Designing an antibody Fv against AdaA

A phenylalanine juts from a loop in this site on AdaA, a bacterial transcriptional activator and DNA repair enzyme. Nearby lie a stretch rich in aspartates and a helix bearing arginines and aromatic rings.

The target sequence is: MLIKHRMTRKAFPKIYLYRRIVYAKLFIDNHYDEKIDLDNIADAAFFSRFHFIRLFHAVYKKTPHQHLSFVRIEKAKLLLTSGLSVSQVCYAVGFESASSFAGLFKRLTGQNPSVYQKDQHKRLTDIAKTPLKYIPNCFAEKKGWR

The starting Fv is: VH: QVQLQQSDAELVKPGASVKISCKASGYSSDNYNMHWAKQKPEQGLEWIGYISLSRGNTKYNEKFKGKATLTADKSSSTAYMQLNSLTSEDSAVYFCKRRVFDHWGQGTTLTVSS VL: DIQMTQSPASLSVSVGETVTITCRASENILFQVAWYQQKQGKSPQLLVYAADDLADGVPSRFSGSGSGTQYSLKINSLQSEDFGSYYCQHNIRMSETFGGGTRLEIK

In silico complex, binder last:
């Protein structure tokens, strides 16, 4: 049986340096909808701007700005199915410009937000009317529905 | 060696304004927030706000909005804090500080007296 | 608005004793706590950041601990140069709030 011990701060000081990077990432995840100044997150964590960006990228393979953009777009995808307008979703996830939101949304998802929203509403309607189309084939065959 | 040098002590009358300076020397261009704090005698430290020297954006403690205005001159590496409509409650030592590497100015004593 | 309550306000102790100073935040502050020492007539100096990381040049007799809403600074085997004022500070939400301070005096 492999016994895992909590690493001590004395033996692994660099791990506690990266703990501050993890907390900065969690801050971004929980405050994505606010006006975030990423230089100030670095300052709050006692990092210089460039040291913060380098370490964050080393851990997450994204810059802090890229991660914020990713989180905002993932949350926007969920909100576009909630009855909010595209404009309302844009500002709800922390963008100040609808054109910036639409451009980034398309770059990350492959679709304009309005097209994505329309397709998701159509998918929900189609699920309600023809649910068998959306049940996994292996389960539907097991039940004899296909 | 990094230093933050603040302007000299001020003695002013109620209702006046004052502008306190904080000159950074020995800094690389890499680190950019200057914070300000107030300390009254027999009282603790109180955060006023910060200014980003790289972007010029500010954030203020709500208590100090309208009282304090933070500015910076990037070419001289100097941050400024202007305090307006001074009262005796503004009499304090004011510090500039930087979080990375823990640099504090020496403090500027402001005395507001009739 | 996140409050910091620091205790005790003052403490009278002898050289060689162990001291603990506590700060309580009104919300979880996710280890975003710093501790500062201020000697009379001087600017504050950082002792601990990120709740438990010792700043460069600070003696190992100082240590920070805590989580959630409660954090502590401990001074083991107190030395004569350790007397002065101590402040906790949180910096969550990119603002700063200082605790009320603790004056550590020689007995």
């Amino acid at each position: 049986m492999l016994i895992k011990h909590r690493m001590t701060r004395k033996a692994f000081p660099k791990i506690y340096l990266y703990r501050r990077i993890v907390y900065a990432k969690l801050f971004i995840d929980n405050h994505y909808d606010e006006k975030i100044d990423l230089d100030n997150i670095a300052d709050a964590a006692f990092f210089s701007r460039f040291h913060f960006i380098r370490l964050f990228h080393a851990v997450y393979k994204k810059t802090p700005h890229q991660h914020l953009s990713f989180v905002r777009i993932e949350k926007a995808k969920l909100l576009l199915t909630s009855g909010l307008s595209v404009s309302q979703v844009c500002y709800a996830v922390g963008f100040e410009s609808a054109s910036s939101f639409a451009g980034l949304f398309k770059r990350l998802t492959g679709q304009n937000p309005s097209v994505y929203q329309k397709d998701q509403h159509k998918r929900l309607t189609d699920i309600a009317k023809t649910p068998l189309k959306y049940i996994p084939n292996c389960f539907a065959e097991k039940k004899g529905w296909r | 060696q990094v230093q933050l040098q603040q302007s000299d002590a001020e003695l002013v009358k109620p209702g006046a304004s004052v502008k306190i300076s904080c000159k950074a020397s020995g800094y690389s261009s890499d680190n950019y927030n200057m914070h300000w704090a107030k300390q009254k005698p027999e009282q603790g430290l109180e955060w006023i706000g910060y200014i980003s020297l790289s972007r010029g954006n500010t954030k203020y403690n709500e208590k100090f909005k309208g009282k304090a205005t933070l500015t910076a001159d990037k070419s001289s590496s100097t941050a400024y804090m202007q305090l307006n409509s001074l009262t005796s409650e503004d009499s304090a030592v004011y510090f500039c500080k930087r979080r990375v590497f823990d640099h504090w100015g020496q403090g500027t004593t402001l005395t507001v007296s009739s | 608005d996140i409050q910091m309550t620091q205790s005790p306000a003052s403490l009278s102790v002898s050289v060689g004793e162990t001291v603990t100073i506590t700060c309580r935040a009104s919300e979880n502050i996710l280890f975003q706590v710093a501790w500062y020492q201020q000697k009379q007539g001087k600017s504050p100096q950082l002792l601990v950041y990120a709740a438990d990381d010792l700043a460069d040049g600070v003696p190992s007799r100082f240590s920070g601990s805590g989580s959630g809403t409660q954090y502590s600074l401990k001074i083991n085997s107190l030395q004569s140069e350790d007397f002065g004022s101590y402040y906790c500070q949180h910096n969550i939400r990119m603002s700063e709030t200082f605790g009320g301070g603790t004056r550590l005096e020689i007995k």

Every structure and binding effect here is a model's prediction, plausible perhaps, but never measured. Binder residues are marked HC (heavy chain) or LC (light chain), and unmarked residues belong to the target. Numbering is sequential along each chain, without an antibody numbering scheme. Each mutant is made from, and compared with, the best design so far, called the template.

What happens with HC S28T and LC M94I? HC Ser28 has no steady target contact, while LC Met94 rests against Phe27 and Asn40. The mutant ranks lower. The model cannot place it with confidence, so there are no reliable contacts to explain why.

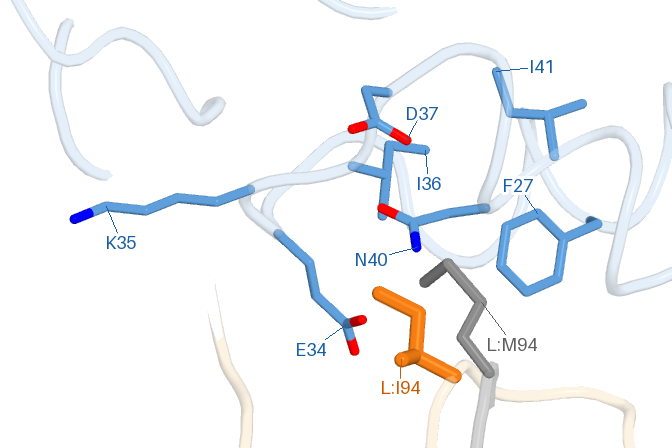
LC M94I near Phe27, Ile36 and Asn40, with the old side chain gray, the new one orange and target residues blue. Throughout, dashed lines are the polar contacts of just the one model drawn; the text follows the consensus of the predictions, so the two can differ.

How do HC N31Q and LC N91H fare? HC Asn31 makes no lasting contact, and LC Asn91 touches Ala44 and hydrogen-bonds to its backbone. This mutant is predicted to bind more tightly and becomes the template. HC Gln31 lies against Phe50 and bonds to the backbone of Arg49 and Phe50. LC His91 keeps the Ala44 bond and meets Phe46, the loop phenylalanine. Extra reach at either position may account for the gain.

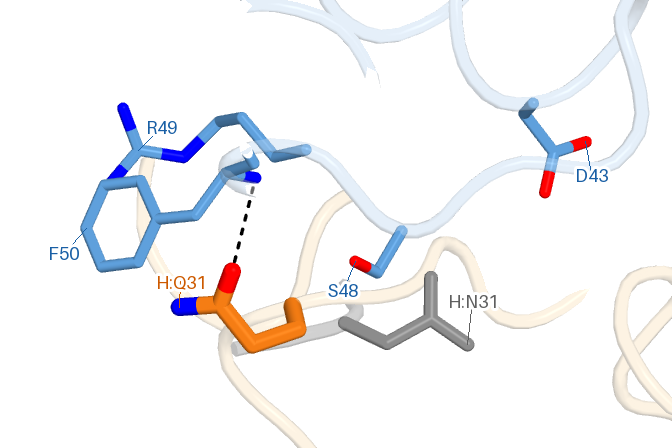
HC N31Q beside Ser48, Arg49 and Phe50.

What about LC Q32M, I92W and E96R together? LC Gln32 grazes Tyr23 and Ala44, LC Ile92 touches Phe27, and LC Glu96 sits near Asp43, which shares its charge. The modelled interaction gets stronger, and all three mutations are kept. LC Met32 nestles among Tyr23, Phe27 and Ala44. LC Trp92 spreads over Phe27, Asn30 and His31, hydrogen-bonding to the last. LC Arg96 forms a salt bridge with Asp43, bonds to the Asn40 backbone and touches Ala44. Fuller packing and the switch from repulsion to attraction probably contribute, though their shares cannot be separated.

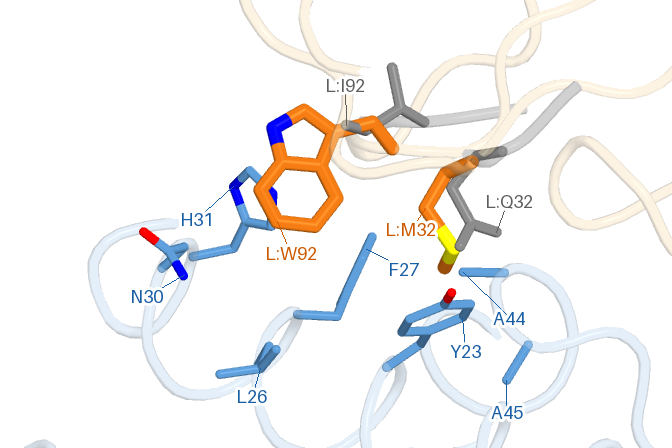
LC I92W and Q32M with Tyr23, Phe27, Asn30, His31 and Ala44.

What follows from LC M32Y and R96N? LC Met32 contacts Tyr23, Phe27 and Ala44, and LC Arg96 engages Asn40, Asp43 and Ala44. The pair is predicted to weaken binding. LC Tyr32 keeps Tyr23 and Ala44 but loses Phe27, and the short, neutral LC Asn96 holds no steady contact. The missing salt bridge is a likely cause.

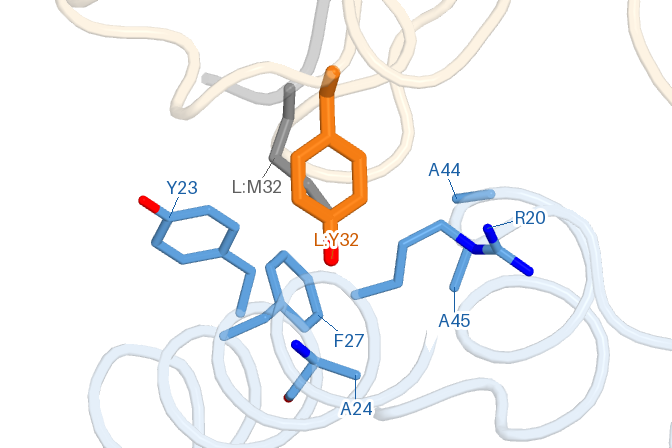
LC M32Y among Tyr23, Phe27 and Ala44.

Where do HC N33L and LC D53E lead? HC Asn33 hydrogen-bonds to Asp43 and the Asp39 backbone, while LC Asp53 pairs with Arg19. The mutant ranks higher and is the new template. HC Leu33 trades those hydrogen bonds for close packing against Asp39 and Asp43. LC Glu53 forms salt bridges with both Arg19 and Arg20 and lies along the latter. The longer acid may simply reach these arginines better, although the leucine could matter as well.

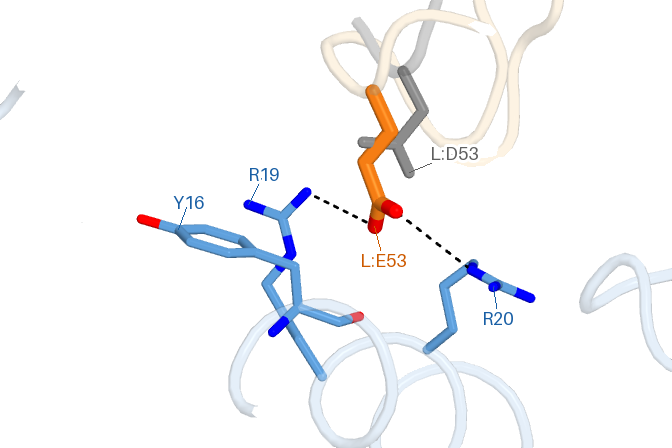
LC D53E facing Tyr16, Arg19 and Arg20.

What do LC E53I and H91Y do? LC Glu53 pairs with Arg19 and Arg20, and LC His91 bonds to the Ala44 backbone and touches Phe46. The mutant is predicted to bind much more weakly. LC Ile53 lies against Tyr16, Arg19 and Arg20 but cannot answer the arginines' charge. LC Tyr91 contacts Ala44 and Phe46 without the hydrogen bond. Nonpolar contact seems a poor substitute for the polar links at one or both positions.

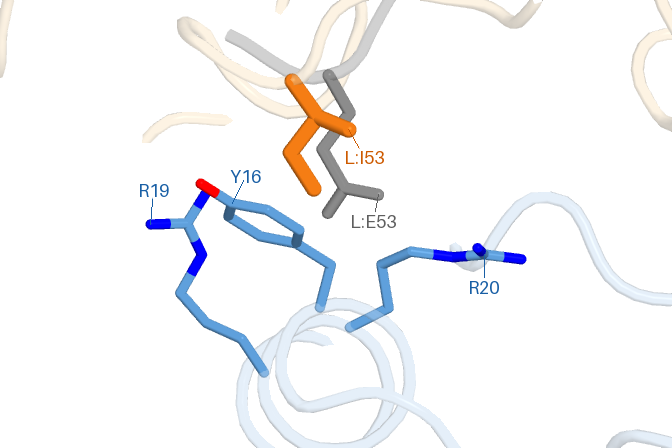
LC E53I beside Tyr16, Arg19 and Arg20.

How does the Fv respond to HC S52R, HC R99W and LC M94H? HC Ser52 hydrogen-bonds to Asp39. HC Arg99 holds Asp43 by a salt bridge and a backbone bond, and touches Phe46. LC Met94 contacts Lys35, Ile36 and Asn40. The modelled interaction gets far weaker, and the pose shifts. HC Arg52 pairs with Asp39 but approaches the positive Arg49. HC Trp99 only brushes Phe46, and LC His94 scarcely meets Asn40. Releasing Asp43 may be costly, but any of the three could contribute.

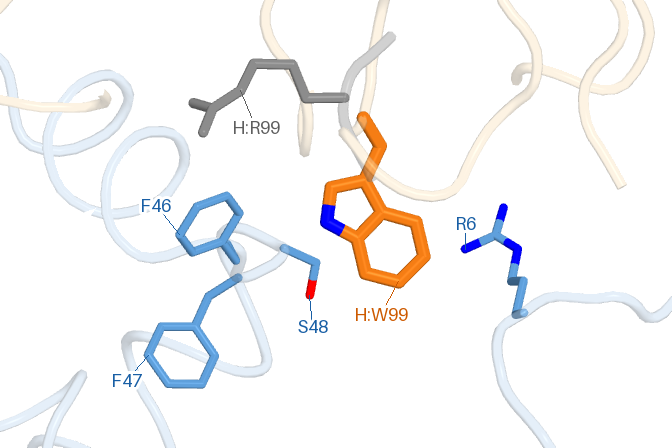
HC R99W near Phe46, Phe47 and Ser48, with the old binder overlaid on the new pose.

What comes of HC Y50H, HC V100A and LC D52R? HC Tyr50 touches and hydrogen-bonds to Asn40, HC Val100 contacts Phe46 and Phe47, and LC Asp52 pairs with Arg9 and Arg19. These mutations are expected to hurt greatly. HC His50 retains only the hydrogen bond, HC Ala100 loses Phe46, and LC Arg52 finds no steady partner. Smaller side chains cover less surface, and a positive charge is presumably unwelcome beside the target's arginines.

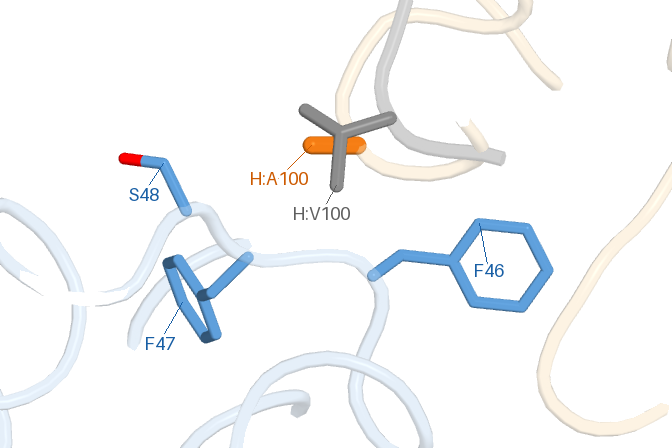
HC V100A beside Phe46 and Phe47.

What is the effect of HC D30I, Y32L and S52H? The backbone of HC Asp30 bonds to Arg49, HC Tyr32 rests on Ser48, and HC Ser52 bonds to Asp39. The mutant ranks lower. HC Ile30 touches Phe50, HC Leu32 falls out of contact, and HC His52 still bonds to Asp39. Hydrogen bonds to Arg49 from HC positions 30, 31 and 54 disappear, so a looser hold on this edge of the site may be responsible.

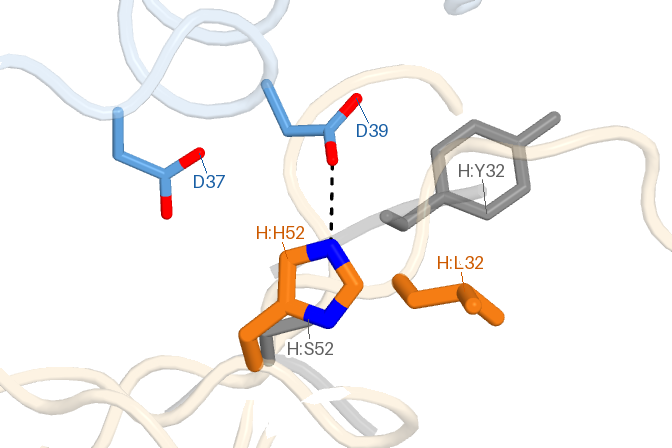
HC S52H and Y32L, with Asp37 and Asp39 drawn and the old binder overlaid on the new pose.

How do HC R99L and LC Y49W compare with the template? HC Arg99 engages Asp43 and Phe46, and the framework residue LC Tyr49 touches Arg20 and Phe46. Predicted binding is much weaker. HC Leu99 still meets Asp43 and Phe46, but has neither salt bridge nor hydrogen bond. LC Trp49 keeps the tyrosine's contacts and adds Tyr23. As with HC R99W, the loss of a charged partner for Asp43 is a likely cause, though the larger LC ring is not cleared.

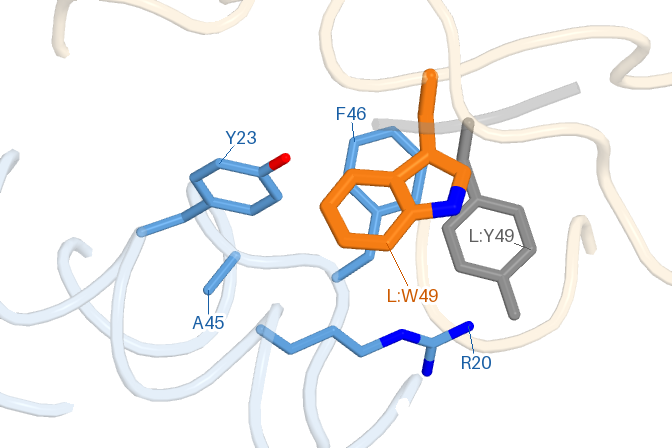
LC Y49W among Arg20, Tyr23 and Phe46.

What happens on combining HC D30Y with LC D52W? HC Asp30 bonds through its backbone to Arg49, and LC Asp52 forms salt bridges with Arg9 and Arg19. The mutant ranks far lower. HC Tyr30 has no lasting contact, and LC Trp52 merely skims Arg19 and Tyr23. Both rings replace acids near target arginines, and their bulk apparently offers little in return.

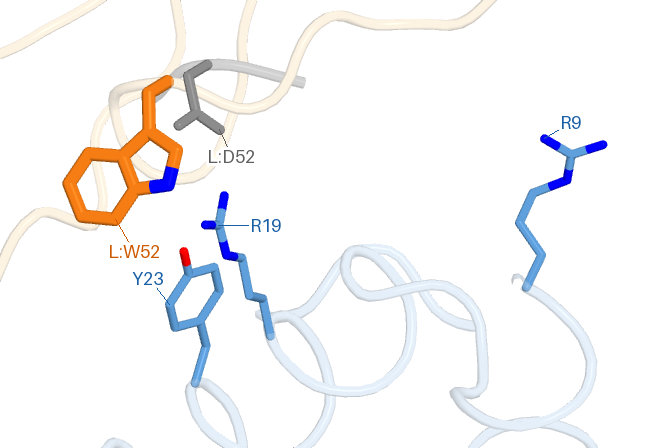
LC D52W near Arg9, Arg19 and Tyr23.

What about LC D52N and R96L? LC Asp52 pairs with Arg9 and Arg19, while LC Arg96 pairs with Asp43 and contacts Asn40 and Ala44. The modelled interaction gets much weaker. LC Asn52 hardly reaches Arg19, and LC Leu96 loses steady contact. Asparagine has nearly the shape of aspartate, so its lost contacts suggest that charge matters at LC 52, although LC R96L could also explain the drop.

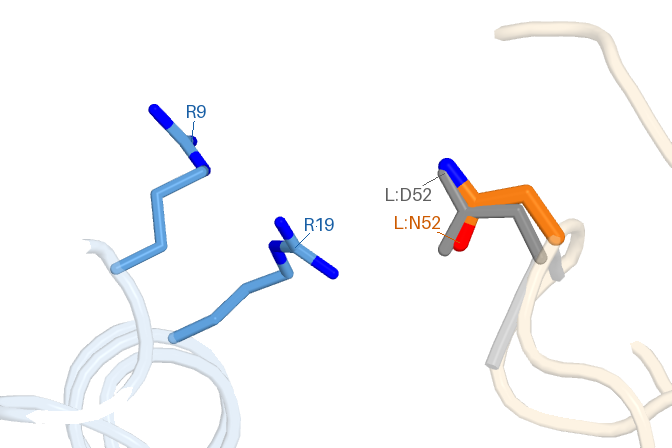
LC D52N near Arg9 and Arg19.

How does LC M94I fare alongside HC Y32E? LC Met94 touches Lys35, Ile36 and Asn40, with its backbone bonded to Asn40, and HC Tyr32 rests on Ser48. Predicted binding is about the same, and the template stays. LC Ile94 keeps Lys35 and Ile36 but lets go of Asn40, and HC Glu32 makes no steady contact. Both positions seem to have some tolerance here. Several HC bonds to Asp39 and Arg49 also vanish, so losing those need not be costly.

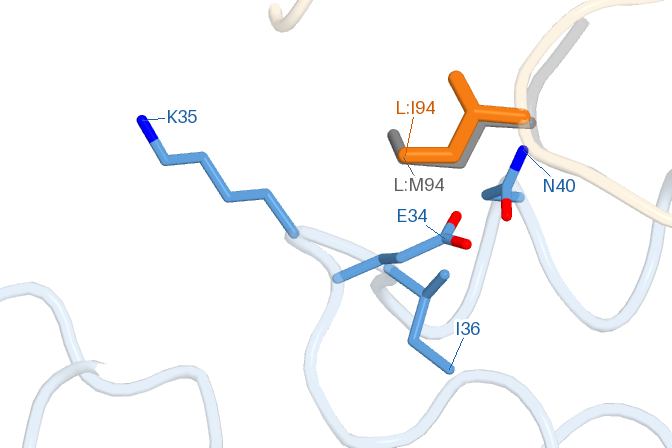
LC M94I beside Lys35, Ile36 and Asn40.

What do LC Y49T and R93V bring? LC Tyr49 contacts Arg20 and Phe46, and LC Arg93 lies against His31 and pairs with Glu34. The mutant is predicted to bind far more weakly. LC Thr49 keeps only Phe46, and LC Val93 touches Phe27 instead of the arginine's partners. Lost cover over Arg20, the broken salt bridge or both may be to blame.

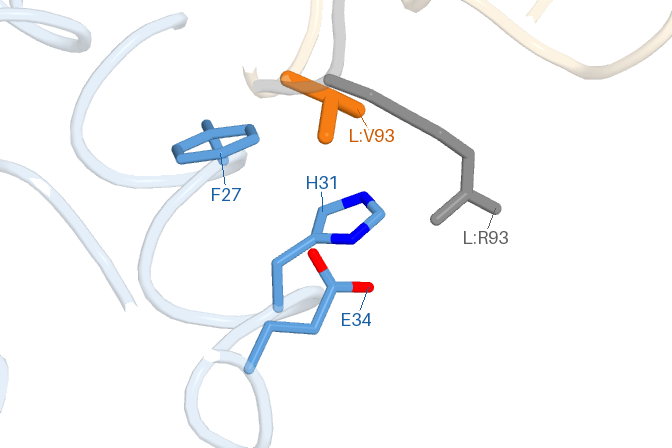
LC R93V with Phe27, His31 and Glu34.

The best design overall carries HC N31Q and N33L with LC Q32M, D53E, N91H, I92W and E96R. It ranks far higher than the start, and its interface is predicted with confidence.

Its sequence is: VH: QVQLQQSDAELVKPGASVKISCKASGYSSDQYLMHWAKQKPEQGLEWIGYISLSRGNTKYNEKFKGKATLTADKSSSTAYMQLNSLTSEDSAVYFCKRRVFDHWGQGTTLTVSS VL: DIQMTQSPASLSVSVGETVTITCRASENILFMVAWYQQKQGKSPQLLVYAADELADGVPSRFSGSGSGTQYSLKINSLQSEDFGSYYCQHHWRMSRTFGGGTRLEIK

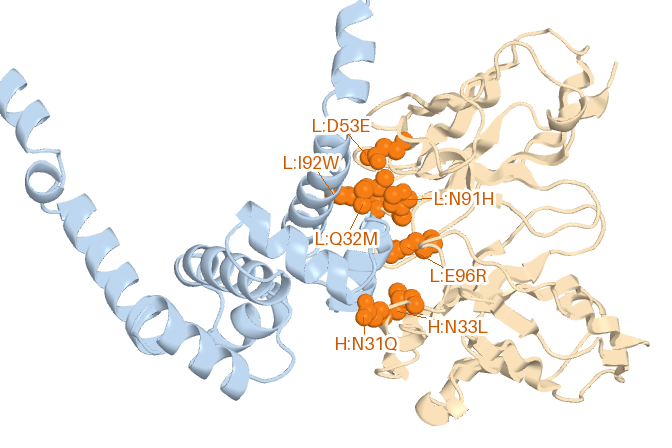
The final complex, with the target pale blue, the binder pale orange and side chains that differ from the start as orange spheres.

The predictions favor a binder that matches this target's charges patch by patch. Asp43 is best met by arginines at HC 99 and LC 96, Arg9, Arg19 and Arg20 by aspartate at LC 52 and glutamate at LC 53, and Glu34 by arginine at LC 93. Between the charges, they favor methionine at LC 32 and tryptophan at LC 92 over the helix bearing Tyr23 and Phe27. Phe46 is enclosed by HC Val100, LC Tyr49 and LC His91, which also bonds to the Ala44 backbone. Glutamine at HC 31 reaches Phe50, and leucine at HC 33 fits against Asp39 and Asp43.

Because the mutations always come in groups, each single assignment is an inference. The most consistent warnings from the predictions are to avoid placing an acid at LC 96 beside Asp43, and to avoid trading a salt bridge for a neutral, like-charged or merely bulky side chain.